The target is an SbsA Ig-like domain-containing protein from a candidate division WOR-3 bacterium.

Target sequence: MKRLVFILPAFLLLSCGYKAPPPGKPDINPPQVRITYPQEADTVYRDTSVSFLINDESQIKRVALIINEKTVEVDSVPPFTLPLQLEDIQDSVAIIKVRAVDIWDNTGESKPVKVFRPLMKEEED

Starting minibinder sequence: DAEDMTLEELYEEAEYLIESLMEQLIEEAKKTDDKEEIKEIVEQYKSRMEMITAWYFNAREQKLLNQ

Co-folded model of the target and the binder:
Amino acid sequence: MKRLVFILPAFLLLSCGYKAPPPGKPDINPPQVRITYPQEADTVYRDTSVSFLINDESQIKRVALIINEKTVEVDSVPPFTLPLQLEDIQDSVAIIKVRAVDIWDNTGESKPVKVFRPLMKEEED
Amino acid sequence: DAEDMTLEELYEEAEYLIESLMEQLIEEAKKTDDKEEIKEIVEQYKSRMEMITAWYFNAREQKLLNQ
Repeated sequence: MKRLVFILPAFLLLSCGYKAPPPGKPDINPPQVRITYPQEADTVYRDTSVSFLINDESQIKRVALIINEKTVEVDSVPPFTLPLQLEDIQDSVAIIKVRAVDIWDNTGESKPVKVFRPLMKEEED
Repeated sequence: DAEDMTLEELYEEAEYLIESLMEQLIEEAKKTDDKEEIKEIVEQYKSRMEMITAWYFNAREQKLLNQ
């Protein structure tokens, strides 16, 4: 019973932008995200979509596709889809992750997946 | 379940959740020396802690109204 007592002045709770909490019991656990396609070391030959599974106690409010540390796609409308476009794989190798955010703003990311893009022809000789 | 919790249990749960978020904040902040990135992390965790606090006061108010 001697936990750090948080003493929240009413001002902290009433800071600009206070909103009603999401329904239900709070969740502070990150969503668990797993990419099912592409798999590690797959080659991406054409525009496609990332396949993924999310396990979370709370409703998911958005997902994002991350390629080489850059967010390239976001979807906030269920059912979520994440296009994987060749133009977003700028190099012959890319690291992709899927990030999910739930209604309690917990964020989870998949393990990174390394994928390859076929090299463009550079010469005819 | 907030409905089944006493007022003391509601407070202790909120305290536990906020303490847990503070621990996560510290671990995330350790991953970088970039002051702007740290500021963004702090703001995100502040928002999450504010939602927990709002949950506590909303649940507390509903319990008092249902007496």

All structures and binding effects described here are computed, and none has been measured.

Once Glu13Asp/Ala14Leu/Thr53Val/Ala54Asp is introduced, the binder is predicted to grip the target more loosely than the starting design, which remains the template. On the binder's first helix, Asp13 preserves a salt bridge to target Lys25, but Leu14 loses the contact alanine made with target Phe6. On the second, Val53 finds no steady partner, and Asp54 gives up packing against target Tyr18 and Pro21. The binder shifts, perhaps because larger or charged side chains fit these alanine sites poorly.

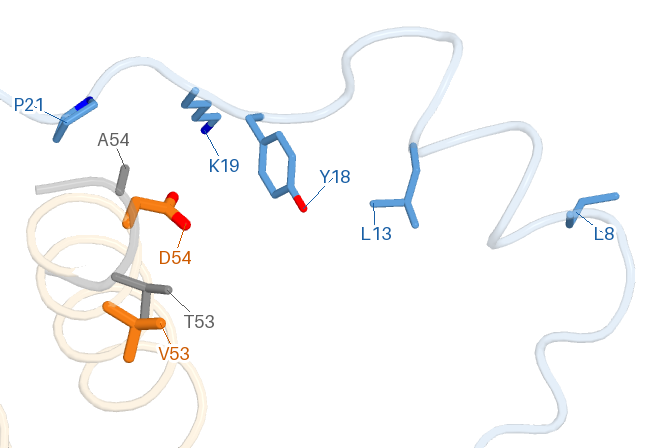
Ala54Asp and Thr53Val near target Leu13, Tyr18, Lys19 and Pro21, with old side chains in gray, new ones in orange and target residues in blue. In every panel, a dashed line is a polar contact in that particular model; a bond that most other predictions lack is treated as absent in the text.

Modelling Asp1Glu/Glu15Asp/Gln24Arg/Glu50Gln suggests better binding, and this mutant becomes the template. Where Gln24 only grazed target Ile28, the longer Arg24 lies against it and hydrogen-bonds to its backbone. Asp15 exchanges target Val5 for the oppositely charged Arg3, while Glu1 and Gln50 make no lasting contact. Arg24 is a plausible source of the gain, although no mutation is isolated.

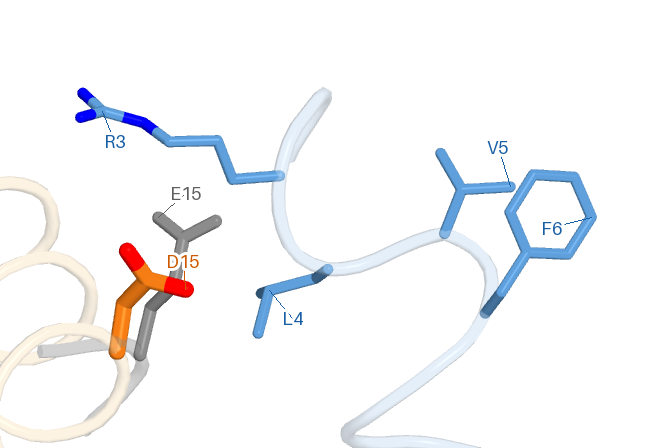
Glu15Asp beside target Arg3, Val5 and Phe6.

Glu61Ser, compared with the template, produces equivalent predicted binding and is not retained. Neither side chain at this second-helix position engages the target, so the lost charge appears unimportant.

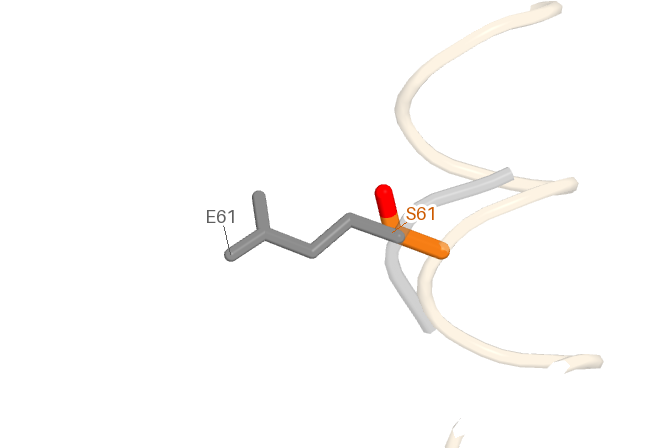
Glu61Ser, with no target residue near enough to be drawn.

With Gln50Leu, the binder is expected to hold the target about as tightly as the template does. Unlike glutamine, leucine settles against target Pro9, Leu12 and Leu13. The hydrophobic match is reasonable, yet the added contact brings no evident benefit, and Gln50 stays.

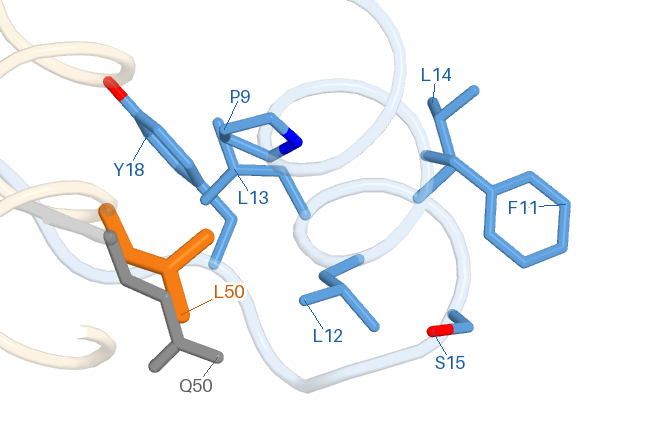
Gln50Leu near target Pro9, Leu12 and Leu13.

Evaluating Lys46Arg/Arg48Tyr/Met49Glu/Gln50Met suggests far poorer binding, and the mutant cannot be placed reliably on the target. Of these second-helix residues, only Arg48 has steady contacts in the template, resting against target Asp105 and hydrogen-bonding to Asn106. Its replacement is therefore the leading suspect.

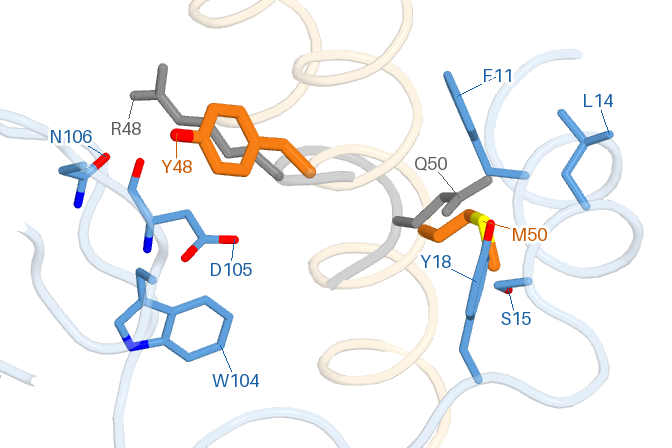
Arg48Tyr and Gln50Met, laid onto the earlier design's pose, near target Tyr18, Trp104, Asp105 and Asn106.

Tyr11Arg/Glu12Asp/Asp15Ser/Ile52Leu yields computed binding equivalent to that of the template, which is kept. Leu52 fits more closely than isoleucine against target Pro26, Ile28 and Trp104, whereas Ser15 loses target Arg3 and only brushes Val5. Binder positions 11 and 12 stay free of steady contact. The changes may offset one another, or each may matter little.

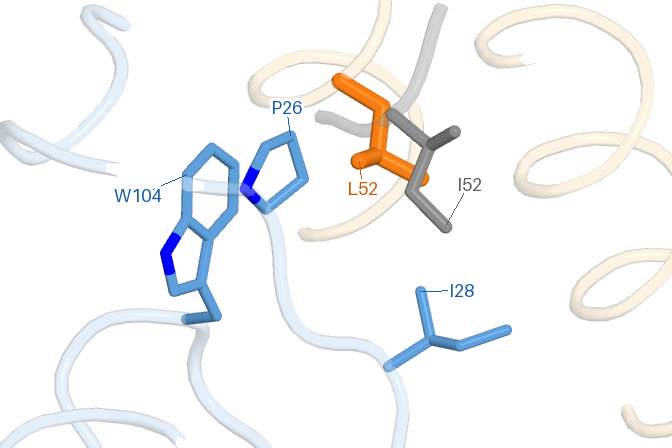
Ile52Leu beside target Pro26, Ile28 and Trp104.

After Tyr11Met/Leu17Met/Lys46Arg/Phe57His, the predicted grip is looser than the template's. Met17 covers target Pro26 and Ile28 as leucine did, while His57 loses phenylalanine's contact with target Leu8. Binder positions 11 and 46 remain unengaged. A more flexible side chain at 17 or a more polar one at 57 could be responsible, but the contacts do not decide between them.

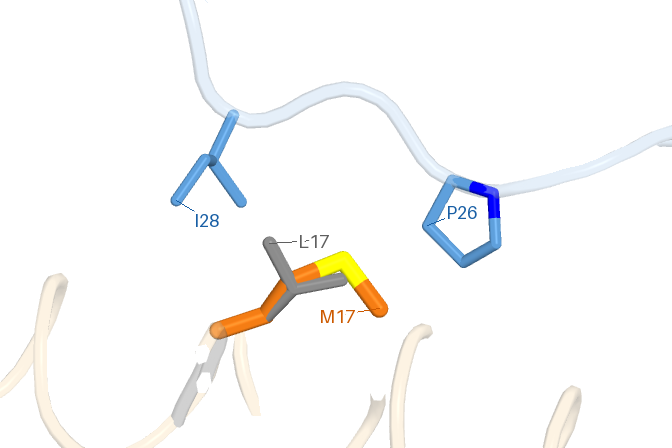
Leu17Met beside target Pro26 and Ile28, with the old binder laid onto the new pose.

Modelling Gln50Glu suggests essentially unchanged binding, and the template stands. This mutation restores the starting residue, and neither amide nor acid contacts the target steadily. Glu50Gln therefore probably contributed little to the earlier gain.

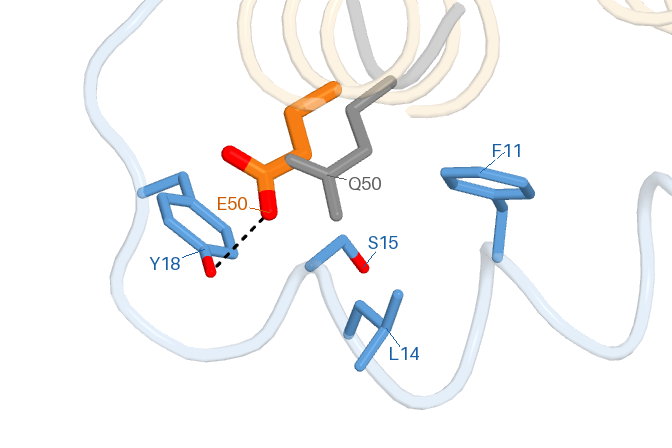
Gln50Glu near target Phe11, Leu14, Ser15 and Tyr18.

Asp15Glu/Gln44Asn/Ser47Asn/Phe57Glu produces predicted binding comparable to the template's and is not adopted. Asn44 gains a hydrogen bond to the backbone of target Asp105, which Asn47, like serine, only skims. Glu15 lets go of target Arg3, and Glu57 of target Leu8. Unless the new bond compensates, neither lost contact seems essential, which weakens the case against His57.

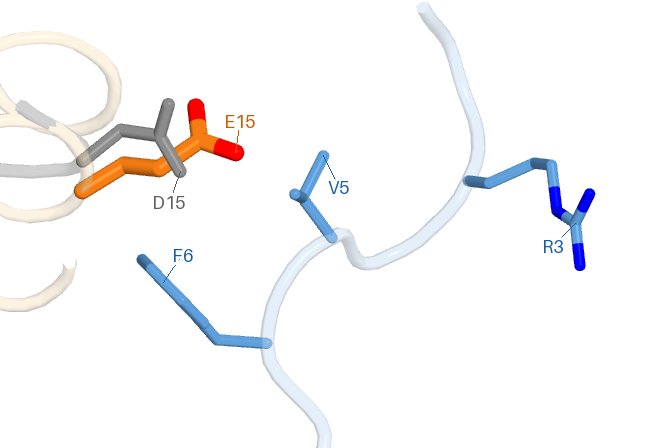
Asp15Glu near target Arg3, Val5 and Phe6.

Once Tyr56Lys is made, the binder is expected to grip more loosely than the template does. Neither residue has a steady target partner, so direct contacts do not explain the decline. The binder does shift, and the aromatic ring may help support its two helices in a way that lysine cannot.

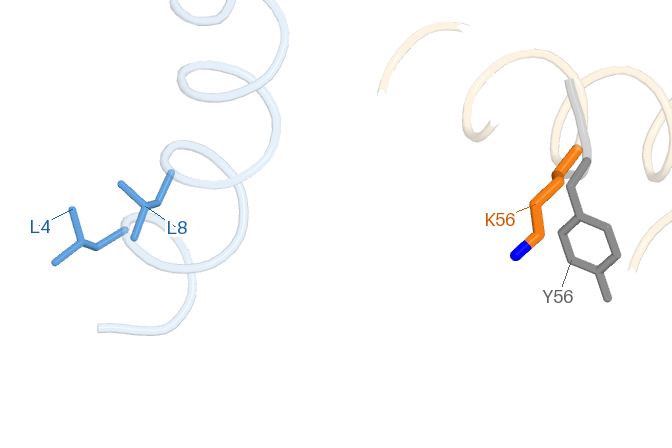
Tyr56Lys near target Leu4 and Leu8.

The calculation for Glu13Val/Leu17Val/Ile18Leu/Arg24Asn suggests much poorer binding. Val13 gains contact with target Lys25 and Pro26, and Leu18 with target Val5. However, the shorter Val17 keeps only Ile28 of its two target partners, and Asn24 loses both the packing and the backbone hydrogen bond at Ile28. The binder moves, consistent with a loosened hold by its first helix, although the mutations cannot be weighed separately.

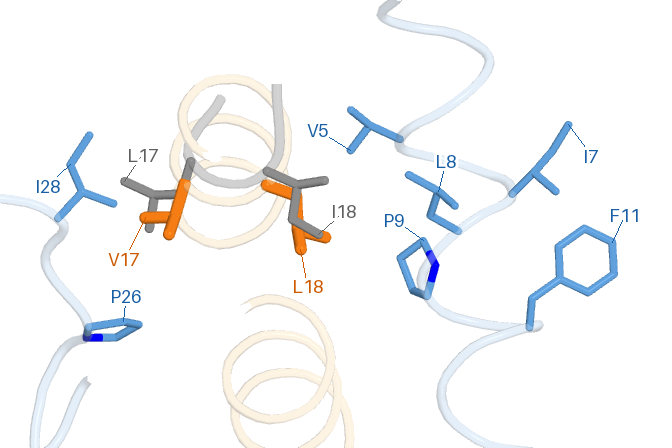
Leu17Val and Ile18Leu near target Val5, Pro26 and Ile28.

Glu12Asp/Glu13Asp/Leu21Phe/Phe57Leu, set against the template, produces far looser predicted binding. Asp12 grazes target Arg3, Asp13 forms a salt bridge with target Lys25, Phe21 still meets target Ile28, and Leu57 moves from target Leu8 to Leu12. These contacts offer no clear explanation, though the bulkier ring at binder position 21 may fit poorly.

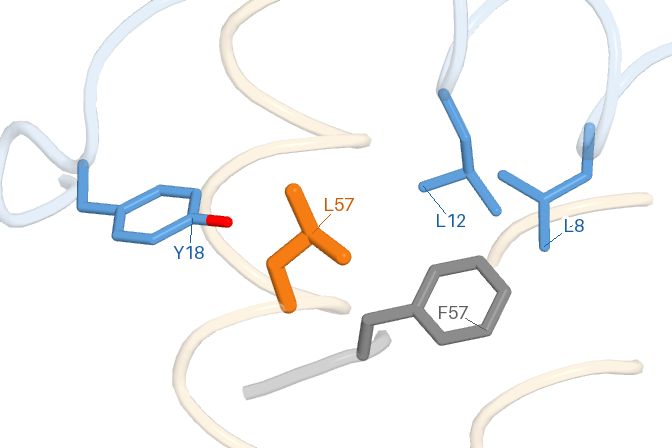
Phe57Leu near target Leu8, Leu12 and Tyr18.

With Arg24Gln/Lys35Pro/Met51Lys/Phe57Asn, the binder is predicted to hold the target far more loosely than the template does. Lys51 retains methionine's contacts with target Pro22, Trp104 and Asp105 and forms a salt bridge to the last, but it brings charge to a partly hydrophobic site, close to the like charge of target Lys61. Gln24 forfeits the hydrogen bond to target Ile28, Asn57 leaves target Leu8, and Pro35, away from the interface, may disturb the second helix. Any of these could outweigh the salt bridge.

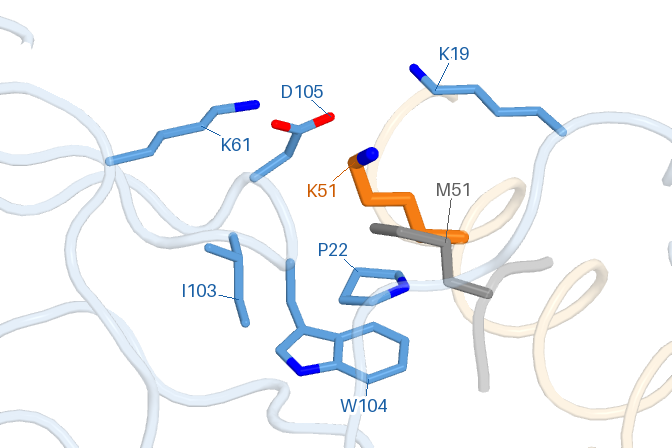
Met51Lys among target Pro22, Lys61, Trp104 and Asp105.

Modelling Gln50Asp suggests binding much like that of the template, which is again kept. The binder shifts, but aspartate engages the target no more than glutamine does. Position 50 thus appears to accept acidic, neutral polar and hydrophobic residues alike.

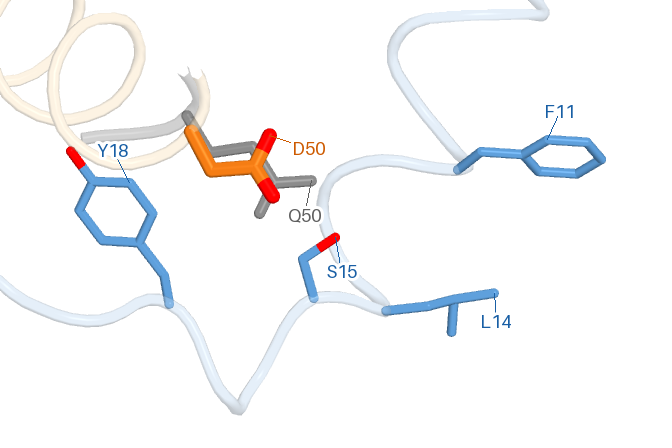
Gln50Asp near target Phe11, Leu14, Ser15 and Tyr18.

Arg48Tyr alone produces far looser computed binding than the template, with no dependable placement on the target. This mutation is thus sufficient to account for the decline of the earlier mutant containing it. A rigid, neutral ring presumably cannot replace a flexible cation that lies along target Asp105 and hydrogen-bonds to Asn106.

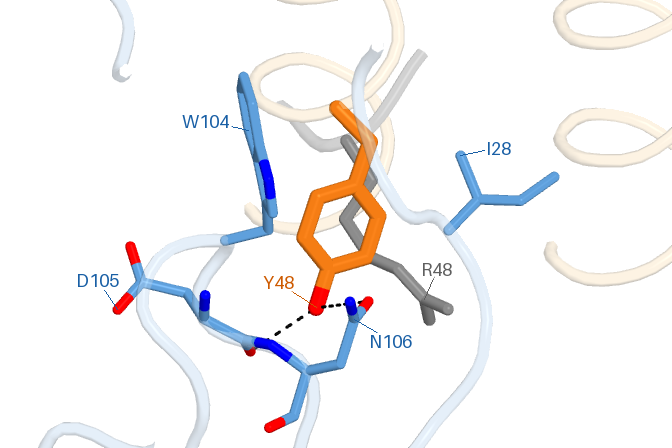
Arg48Tyr near target Ile28, Trp104, Asp105 and Asn106.

Once Glu12Asp is made, the expected grip is about as tight as the template's, and the mutation is not carried forward. Neither acid contacts the target steadily, although binder Tyr11 gains a hydrogen bond to the backbone of target Lys2. Glu12Asp by itself is therefore unlikely to explain the decline it accompanied alongside Leu21Phe.

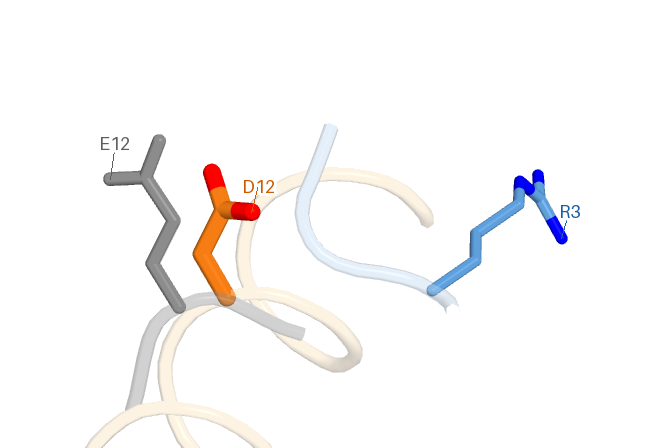
Glu12Asp near target Arg3.

Evaluating Glu13Gln/Lys46Arg/Arg48Asn/Met49Ala suggests much poorer binding. Asn48 keeps the hydrogen bond to target Asn106 and adds bonds to the backbone of Trp104 and Asp105, but arginine's packing against Asp105 is gone and the binder shifts. Gln13 loses a marginal contact with target Lys25, while binder positions 46 and 49 remain unengaged. Taken with Arg48Tyr, this suggests that hydrogen bonding cannot replace arginine's reach and charge, though Arg48Asn is not isolated.

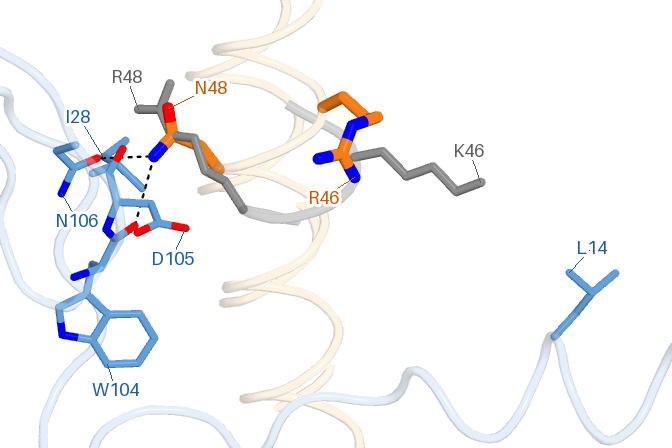
Arg48Asn and Lys46Arg near target Trp104, Asp105 and Asn106.

Met51Leu, compared with the template, produces tighter predicted binding, and this mutant becomes the template. Leucine meets the same target residues as methionine: Pro22, Trp104 and Asp105. Nearby, binder Ser47 gains a hydrogen bond to target Asp105, and binder Arg48 bonds to the backbone of target Ile28 and packs against Asn106. The branched, less flexible side chain may fill the site more snugly and so seat its neighbours better.

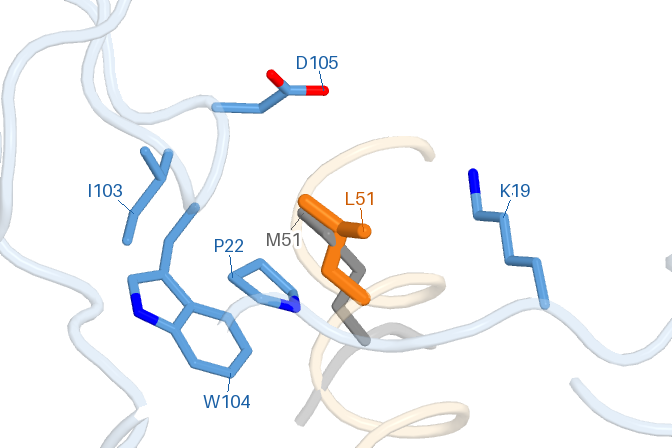
Met51Leu beside target Pro22, Trp104 and Asp105.

After Glu1Gln/Glu8Val/Asp15Glu/Leu51Ala, the binder is predicted to grip far more loosely than the new template does. Ala51 reaches only target Trp104, leaving Pro22 and Asp105 uncovered. Gln1 and Val8 have no steady partners, and Glu15 merely brushes the target's N-terminal segment. The underfilled site at position 51 is the likeliest cause, although the other mutations may contribute.

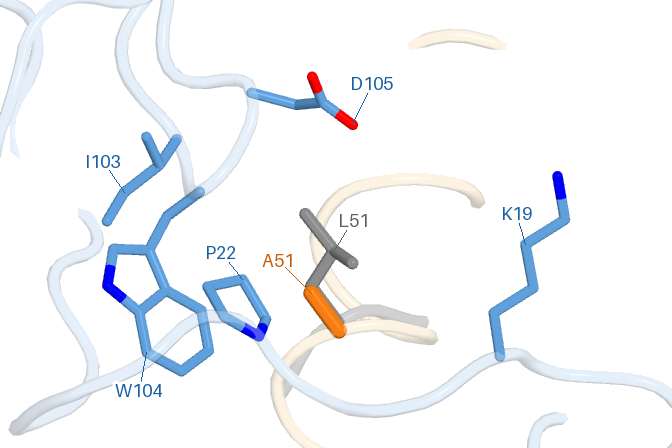
Leu51Ala near target Pro22, Trp104 and Asp105.

The best design overall carries Asp1Glu/Glu15Asp/Gln24Arg/Glu50Gln/Met51Leu. It is predicted to bind far better than the starting design, through a confidently modelled interface.

Final minibinder sequence: EAEDMTLEELYEEADYLIESLMERLIEEAKKTDDKEEIKEIVEQYKSRMQLITAWYFNAREQKLLNQ

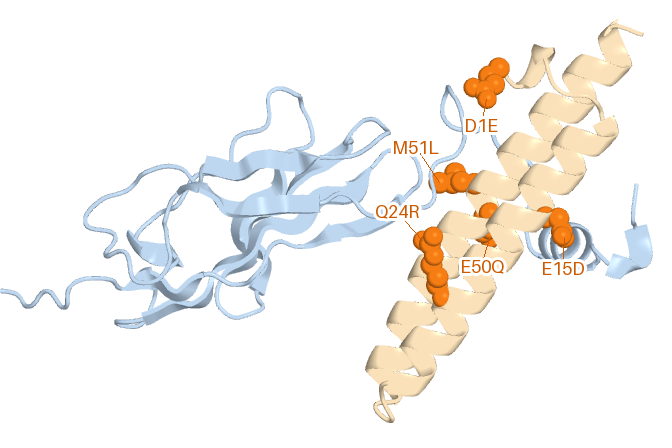
The final complex, with the target in pale blue, the binder in pale orange and side chains that differ from the start as orange spheres.

The predictions favor a binder that covers two neighbouring parts of this target, the loop from Pro21 to Ile28 and the segment from Trp104 to Asn106. The best evidence supports arginine at binder position 48, for target Asp105 and Asn106, and leucine at 51, against target Pro22 and Trp104. Binder Arg24 appears useful for reaching the backbone of target Ile28, and Ser47 adds a hydrogen bond to target Asp105. Hydrophobic binder residues complete the core: Leu17, Leu21, Ile52 and Trp55 together cover target Pro26, Ile28 and Trp104, and the small Ala54 sits against target Pro21.

The predictions disfavor tyrosine at binder position 48 and lysine in place of Tyr56. Less certainly, since these occur only in combinations, they disfavor shorter residues at 24 or 48, lysine or alanine at 51, departures from leucine at 17 or 21, and aspartate at 54. Binder positions 12, 50 and 61 tolerate the substitutions tested singly, and extra contact with the target's hydrophobic N-terminal segment brings no clear predicted benefit.